A tryptophan on a beta strand was the most distinctive residue of this site, offering a broad aromatic face beside loops that carried prolines and leucines. It belonged to our target, a glycosyl hydrolase family 2 sugar binding domain-containing protein from Roseimaritima multifibrata.

The target sequence: MMERPSQTHSIRLRGPWQRSAGARFCSESSQRVQLPQQCLPSQSDDAAVTSQDLSSGSGAADGWDHCYRRSFNCPTGLQGSDRVDLVVQAIDHLVAIRLNDAIVWQVPADAQAGDARGVRVPITEQLQPHNQLDLQLRLPSPALPCLTGSISLEIVSSLS

We began with this helical minibinder of 93 residues: SKLSFFVRLQKKGTRAFLKADKELVKKLEAKLAKSGLSESKRAEIVAERRAMHGNILANFLSDLTNLYNSGGSKEEADKLYDDMVAKMAKMIN

The predicted pose of the binder on its target:
């Protein structure tokens, strides 16, 4: 089997994002956040006590959702044979990714929350000149997600 | 230590939120039970209000973390906590 030469270029989607509570982004209640995030530690098993309190509540019984939104422009200089992947690494509790309001990745219905160590989504055919990326997270408690992982575009070009 | 103070305040804020959230849901459901609205519409209203309430906590936790990382004082952290409590109290009314 012959390996075809290729070149990969990565663009990190860091810096300011917007976050709002809920499964879908709400600009009216959003707050600017920097990703990747620096977070205070959880110093004890007080989460067990918090979980007891959550089990006595109702409402959003399946969890507490947060939506993170960032815009980006389509990378310049793409050729027709180029591939663009969205790569999300080390972001716990991810349940869905939307690009331009369309779901491009969704955790399987029977999957454990927080299992997504790495997600690679081919997005070449969905890119627009200006894009809106949404990450939907769902936590088991009303805590702030701690997004220390990476979100990037990987551009794979064939060398000729 | 300063880190320990911020971590305790983080936990205190979460506990205050959980107490307020129970009261919010209880009052809102009781009010909506007398409204004549469908079960589906009542659930929608409760979910929307709880999301707004949860955002108050999330903003507090985010601000507290940023304050610690920027070298903020315990007094500034207490102010953030007091502001969060005031916002939650307004939400219940």
């Amino acid at each position: 089997m012959m390996e075809r030469p290729s070149q990969t270029h990565s663009i990190r989607l860091r810096g300011p994002w917007q976050r709002s509570a809920g499964a879908r982004f709400c600009s009216e209640s959003s707050q600017r956040v920097q990703l990747p995030q620096q977070c205070l530690p959880s110093q004890s098993d007080d989460a067990a006590v918090t979980s007891q309190d959550l089990s006595s509540g109702s409402g959003a019984a399946d969890g507490w959702d947060h939506c993170y939104r960032r815009s980006f422009n389509c990378p310049t200089g793409l050729q027709g044979s180029d591939r663009v992947d969205l790569v999300v690494q080390a972001i716990d509790h991810l349940v869905a990714i939307r690009l331009n309001d369309a779901i491009v990745w969704q955790v399987p219905a029977d999957a454990q929350a927080g299992d997504a160590r790495g997600v690679r989504v081919p997005i070449t055919e969905q890119l627009q000149p200006h894009n809106q990326l949404d990450l939907q997270l769902r936590l088991p408690s009303p805590a702030l997600p701690c997004l220390t992982g990476s979100i990037s575009l990987e551009i794979v070009s064939s060398l000729s | 230590s300063k880190l320990s103070f911020f971590v305790r305040l983080q936990k205190k804020g979460t506990r205050a939120f959980l107490k307020a959230d129970k009261e919010l849901v209880k009052k809102l459901e009781a009010k909506l039970a007398k409204s004549g609205l469908s079960e589906s519409k009542r659930a929608e209203i409760v979910a929307e209000r709880r999301a707004m309430h949860g955002n108050i906590l999330a903003n507090f936790l985010s601000d507290l973390t940023n304050l610690y990382n920027s070298g903020g004082s315990k007094e500034e952290a207490d102010k953030l906590y007091d502001d969060m409590v005031a916002k939650m109290a307004k939400m219940i009314n």

Every structure and every effect on binding here was computed from a prediction of the interface, and none was measured. As we go, the mutated residues are the binder's, and the partners they touch are the target's.

## Design 1: three lysines

We started with Phe6Lys+Arg50Lys+Leu61Lys. Phe6 had rested on the target's Leu40, Arg50 on Trp64, and Leu61 on Ala143 and Leu144. The predicted effect was far weaker binding, so we kept the starting design. No reliable pose emerged. Charges on nonpolar surfaces were a plausible cause, though we could not blame any one mutation.

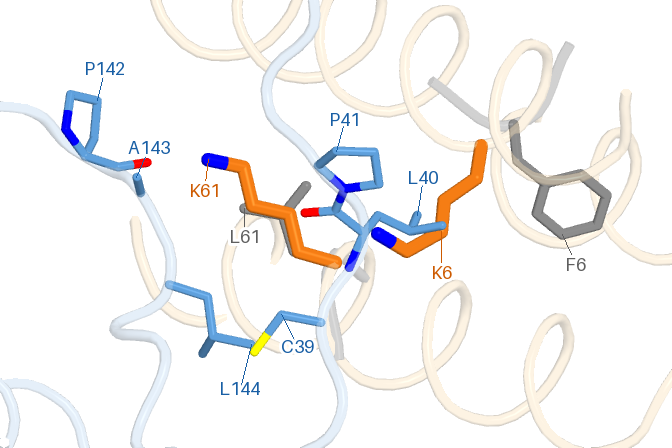
Leu61Lys and Phe6Lys, laid onto the earlier pose near the target's Leu40, Ala143 and Leu144, with old side chains gray, new ones orange and target residues blue. Only one of the repeated predictions is pictured each time, with dashes for its possible hydrogen bonds; some don't hold up in repeat predictions, and the text doesn't count them.

## Design 2: position 10

Gln10Arg replaced a helix 1 glutamine that lay against Leu40. Predicted binding deteriorated, and the starting design stayed. The binder could not be placed with confidence, leaving no contacts to explain why.

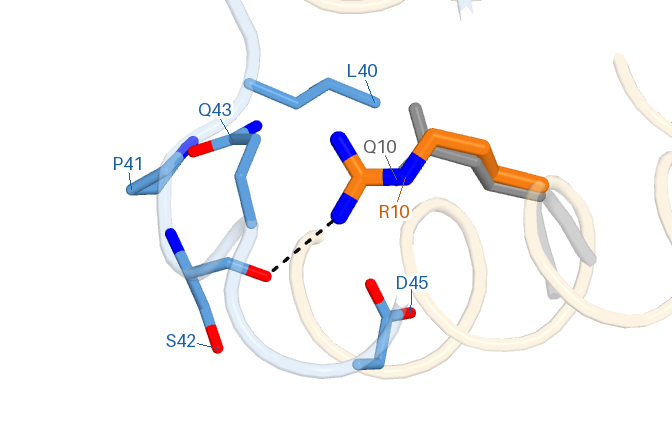
Gln10Arg beside the target's Leu40, Pro41 and Ser42.

## Design 3: helices 1 and 3

Next came Val7Lys+Ser62Gln. Val7 had packed against Pro41 and Gln43, while Ser62 only grazed Gln31, Val33 and Leu144. The pair appeared to boost predicted binding and became the best design so far. Lys7 lay on Leu40 and hydrogen-bonded to Pro41's backbone. Gln62 settled against the residues serine had grazed and hydrogen-bonded to Gln37. Longer side chains with polar tips probably suited both spots, though their shares were inseparable.

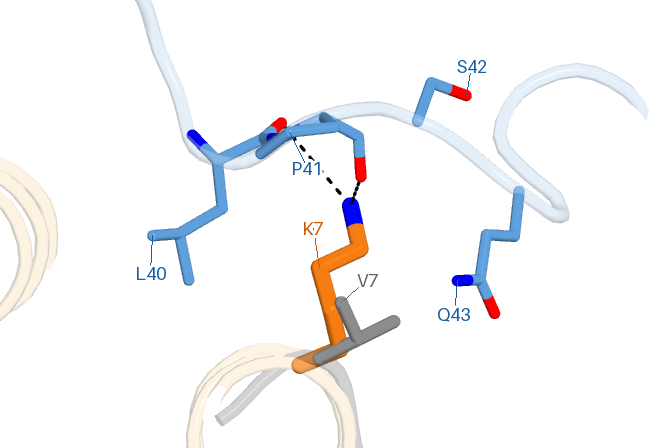
Val7Lys beside the target's Leu40, Pro41 and Gln43.

## Design 4: position 58

Ala58Val enlarged a helix 3 residue that had just brushed Arg19, His66 and Leu144. Binding was expected to be neither stronger nor weaker, so we did not keep it. Valine packed on Arg19, His66 and Pro142, but the pose shifted, and the binder's Lys7, Phe17 and Leu18 lost contacts. Gains and losses may have cancelled.

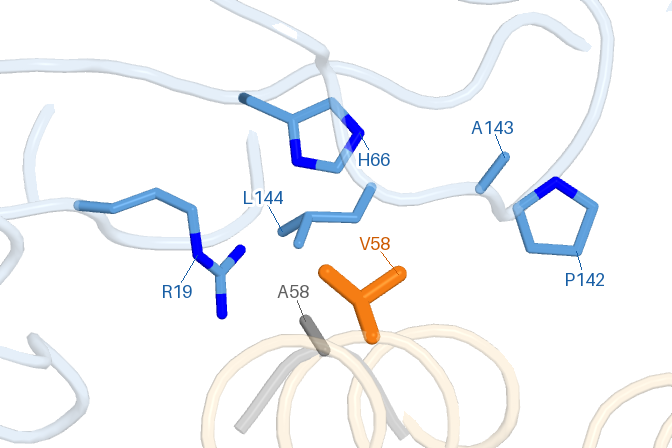
Ala58Val among the target's Arg19, His66 and Pro142.

## Design 5: serine and tryptophan

In Lys7Ser+Lys22Trp, one lysine had held Leu40 and Pro41's backbone, while Lys22, on helix 2, had no lasting partner. Modelled binding deteriorated sharply, and design 3 stood. There was no trustworthy pose. Serine may have been too short to reach the loop, but the tryptophan could also have been responsible.

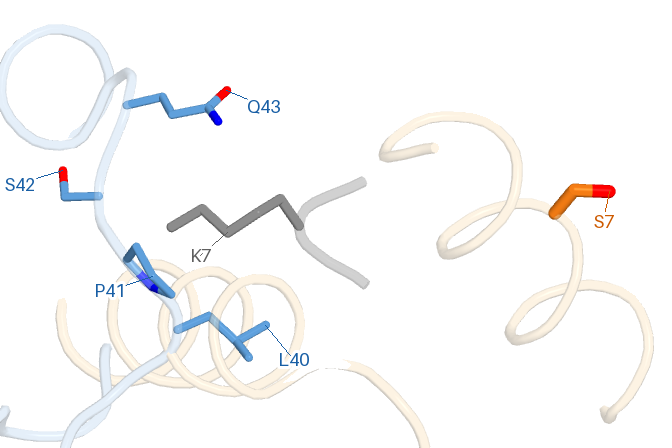
Lys7Ser, laid onto the earlier pose by the target's Leu40 and Pro41.

## Design 6: positions 23 and 58

Glu23Lys+Ala58Val paired a helix 2 site without steady target contact with the alanine that skimmed Arg19, His66 and Leu144. The combination appeared to boost computed binding, and we carried both forward. Val58 packed on Arg19 and His66, while Lys23 found no steady partner. Since valine alone had been neutral, the charge reversal seemed to matter, although the contacts did not show how.

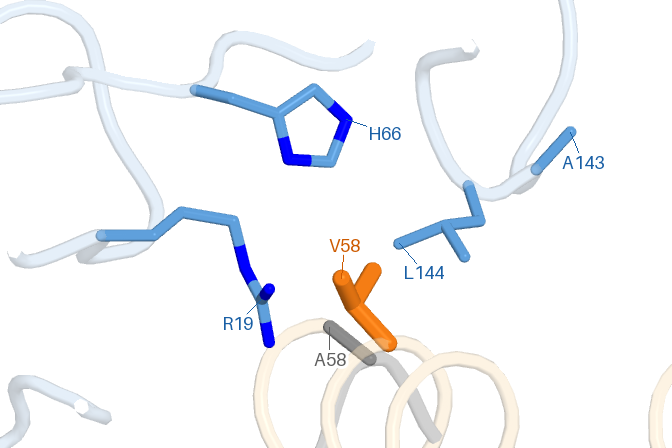
Ala58Val against the target's Arg19 and His66.

## Design 7: position 6

Phe6Met changed a ring that by now touched Leu40 only lightly. The computed effect was weaker binding, so design 6 remained. Methionine touched Leu40 just as lightly, but the binder's Lys7 lost its hydrogen bond to Pro41 and a salt bridge with Asp46. Perhaps the ring had helped position helix 1.

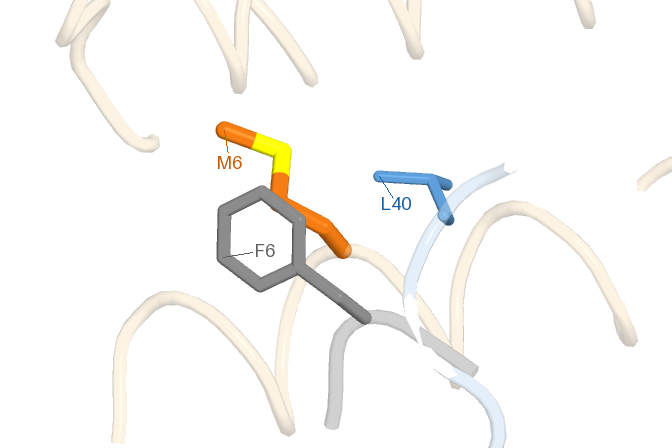
Phe6Met next to the target's Leu40.

## Design 8: branched side chains

We then tried Phe17Ile+Val58Thr+Asn69Ile. Phe17 had packed on Trp64 and Pro142, Val58 on Arg19 and His66, and Asn69 had scarcely reached Gln38. Predicted binding remained comparable, and we stayed with design 6. Ile17 kept only Trp64, Thr58 kept His66 and made a backbone hydrogen bond with Arg19, and Ile69 packed on Gln38. It looked like an even trade.

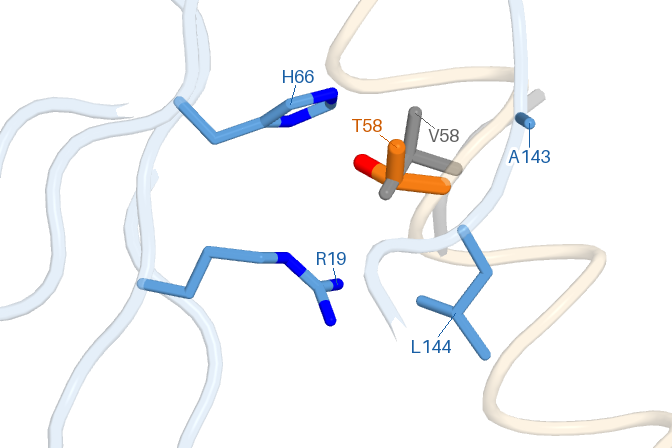
Val58Thr near the target's Arg19 and His66.

## Design 9: two isoleucines

Thr14Ile+Val25Ile altered helix 2, where Thr14 grazed Pro142 and Val25 had no steady partner. The pair appeared to compromise predicted binding and was dropped. Neither isoleucine gained a contact, and the binder's Lys7 lost Leu40 and Asp46. The extra bulk may have disturbed how the helices sat.

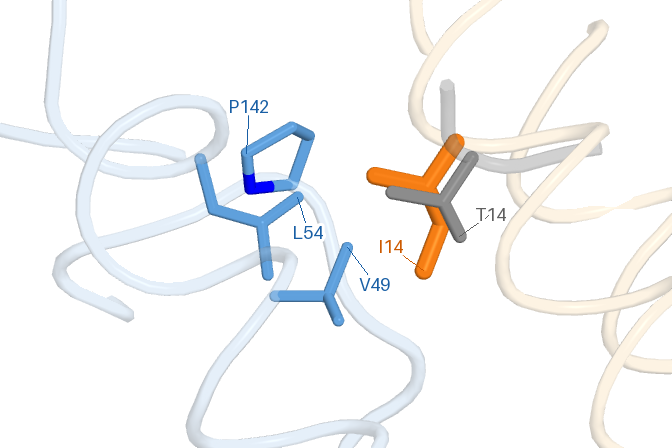
Thr14Ile near the target's Val49, Leu54 and Pro142.

## Design 10: position 57

Leu57Lys put a charge where a helix 3 leucine had packed on Pro142. The expected effect was stronger binding, making this the best design so far. Lysine still lay along Pro142, and it added a salt bridge with Asp46 and hydrogen bonds to Thr50 and Pro142's backbone. Its carbon chain apparently did leucine's job while its tip reached polar partners. The pose also shifted: the binder's Gln10 and Thr14 gained hydrogen bonds, while Lys7 lost its hold on Leu40, Pro41 and Asp46.

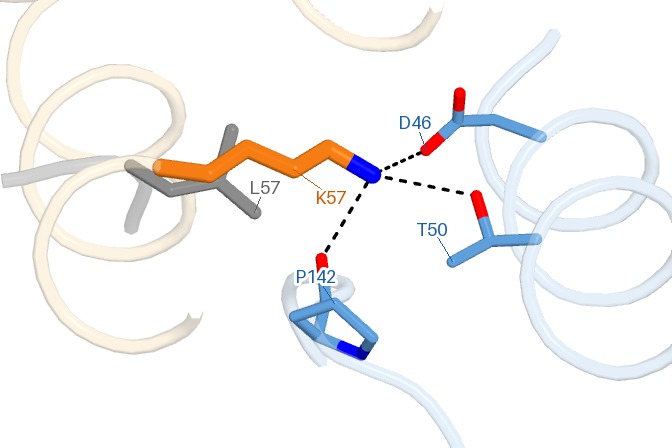
Leu57Lys with the target's Asp46, Thr50 and Pro142.

## Design 11: position 10 again

We returned to Gln10Arg, with the glutamine now touching Leu40 and hydrogen-bonding to Ser42. Modelled binding remained comparable, so design 10 stayed. Arginine bonded to the backbone of Leu40, Pro41 and Ser42 and formed a salt bridge with Asp46, yet these brought no net gain. Compared with design 2, the surroundings seemed to decide whether arginine was tolerated.

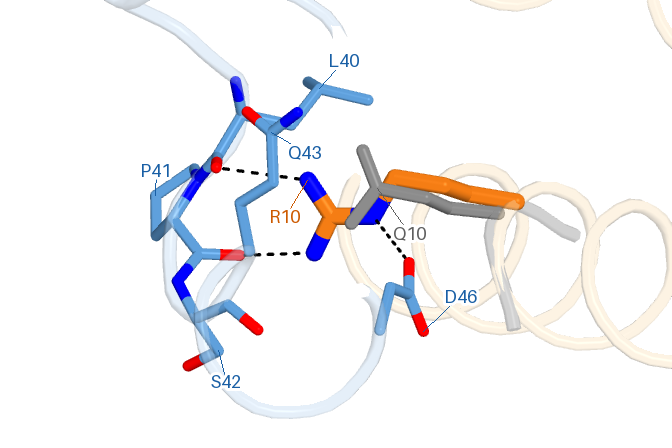
Gln10Arg along the target's Leu40, Pro41, Ser42 and Asp46.

## Design 12: positions 17 and 54

In Phe17Asn+Gly54Met, Phe17 had packed on the target's Leu54 and Pro142, and the binder's Gly54 had barely met Trp64 and Pro142. The pair appeared to compromise predicted binding severely, and we discarded it. The pose moved, with Met54 packing on Trp64 and Pro142 and Asn17 only brushing Gln31. Losing a nonpolar anchor at 17 was a plausible cause, though it was not tested alone.

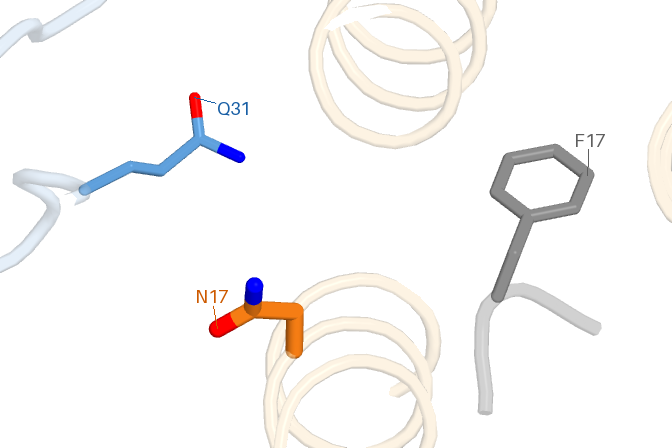
Phe17Asn near the target's Gln31, with the old binder laid onto the new pose.

## Design 13: position 61

Leu61Val shortened the helix 3 residue lying on Ala143 and Leu144. The predicted effect was weaker binding, so design 10 held. Valine kept Leu144 but traded Ala143 for Gln43, and the binder's Lys57 stopped packing on Pro142. This loop seemed to need leucine's nonpolar reach.

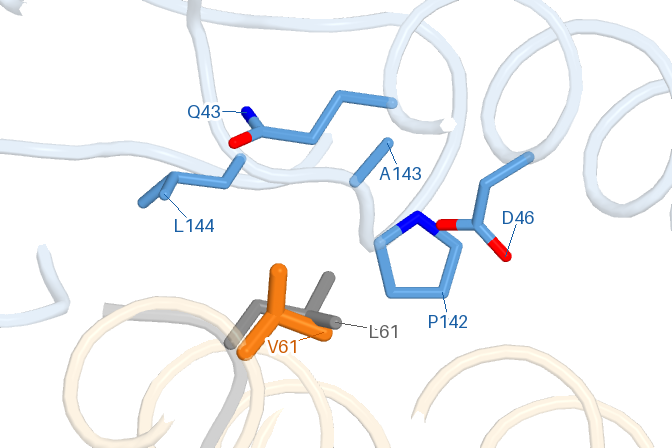
Leu61Val by the target's Gln43, Ala143 and Leu144.

## Design 14: along helix 3

Ala51Ser+Gly54Leu+Lys57Arg changed successive turns. Ala51 had made a backbone hydrogen bond with Trp64, Gly54 had skimmed Trp64 and Pro142, and Lys57 had engaged Asp46, Thr50 and Pro142. Computed binding improved, and we kept all three. In a shifted pose, Ser51 touched Ala21, Leu54 packed on Ala21, Trp64, His66 and Pro142, and Arg57 retained only the bond to Pro142's backbone. Filling the space left by glycine may have helped, but no design isolated that mutation.

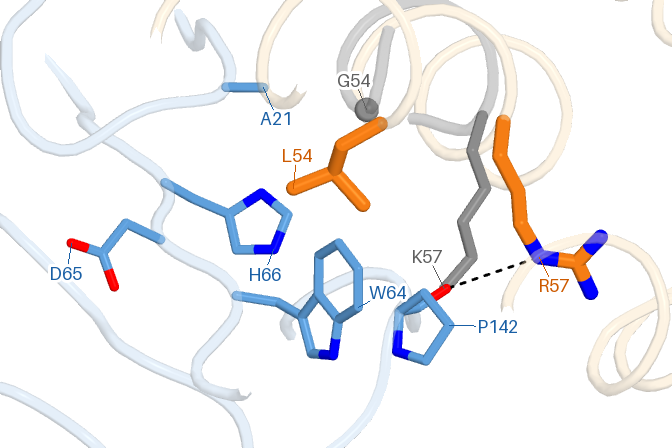
Gly54Leu and Lys57Arg by the target's Ala21, Trp64, His66 and Pro142, with the old binder laid onto the new pose.

## Design 15: positions 6 and 7

In Phe6Glu+Lys7Arg, Phe6 had grazed Leu40 and Lys7 had bonded to Pro41's backbone. The pair appeared to compromise predicted binding and was set aside. Glu6 had no steady partner, Arg7 lay on Ser42 instead, and the binder's Leu3 lost Pro41. Helix 1 had probably loosened its grip on the loop.

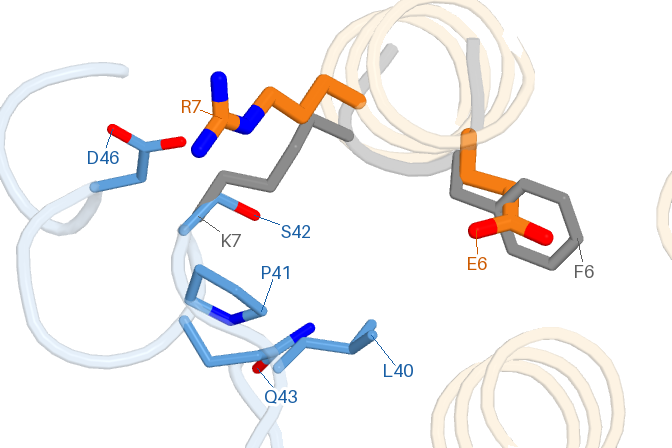
Lys7Arg and Phe6Glu by the target's Leu40, Pro41 and Ser42.

## What this target wanted

Design 14 was the best overall, with a confidently modelled interface and far better predicted binding than the start. It carried Val7Lys+Glu23Lys+Ala51Ser+Gly54Leu+Leu57Arg+Ala58Val+Ser62Gln.

Its sequence: SKLSFFKRLQKKGTRAFLKADKKLVKKLEAKLAKSGLSESKRAEIVAERRSMHLNIRVNFLQDLTNLYNSGGSKEEADKLYDDMVAKMAKMIN

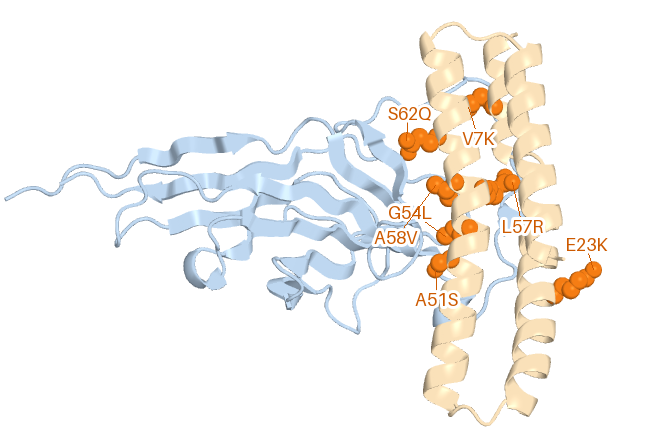
The final complex, with the target pale blue, the binder pale orange and side chains that differ from the start as orange spheres.

The predictions favored nonpolar cover for the target's Trp64 and Pro142, supplied by the binder's Phe17, Leu18 and Leu54, along with Leu61 on Ala143 and Leu144. They accepted a compact residue at 58, against Arg19 and His66. Around that core they favored long side chains with polar tips: lysine at 7 for Pro41's backbone, lysine or arginine at 57 for Pro142's backbone, and glutamine at 62 across Gln31 and Val33. Several of these arrived in combination, so their individual worth remained uncertain.

The predictions argued against replacing the binder's Phe6, slight as its contact was, and against shortening Leu61. More tentatively, they disfavored a charge at 61, a small polar residue at 7 or 17, and added bulk at 14 and 25, where it reached nothing new.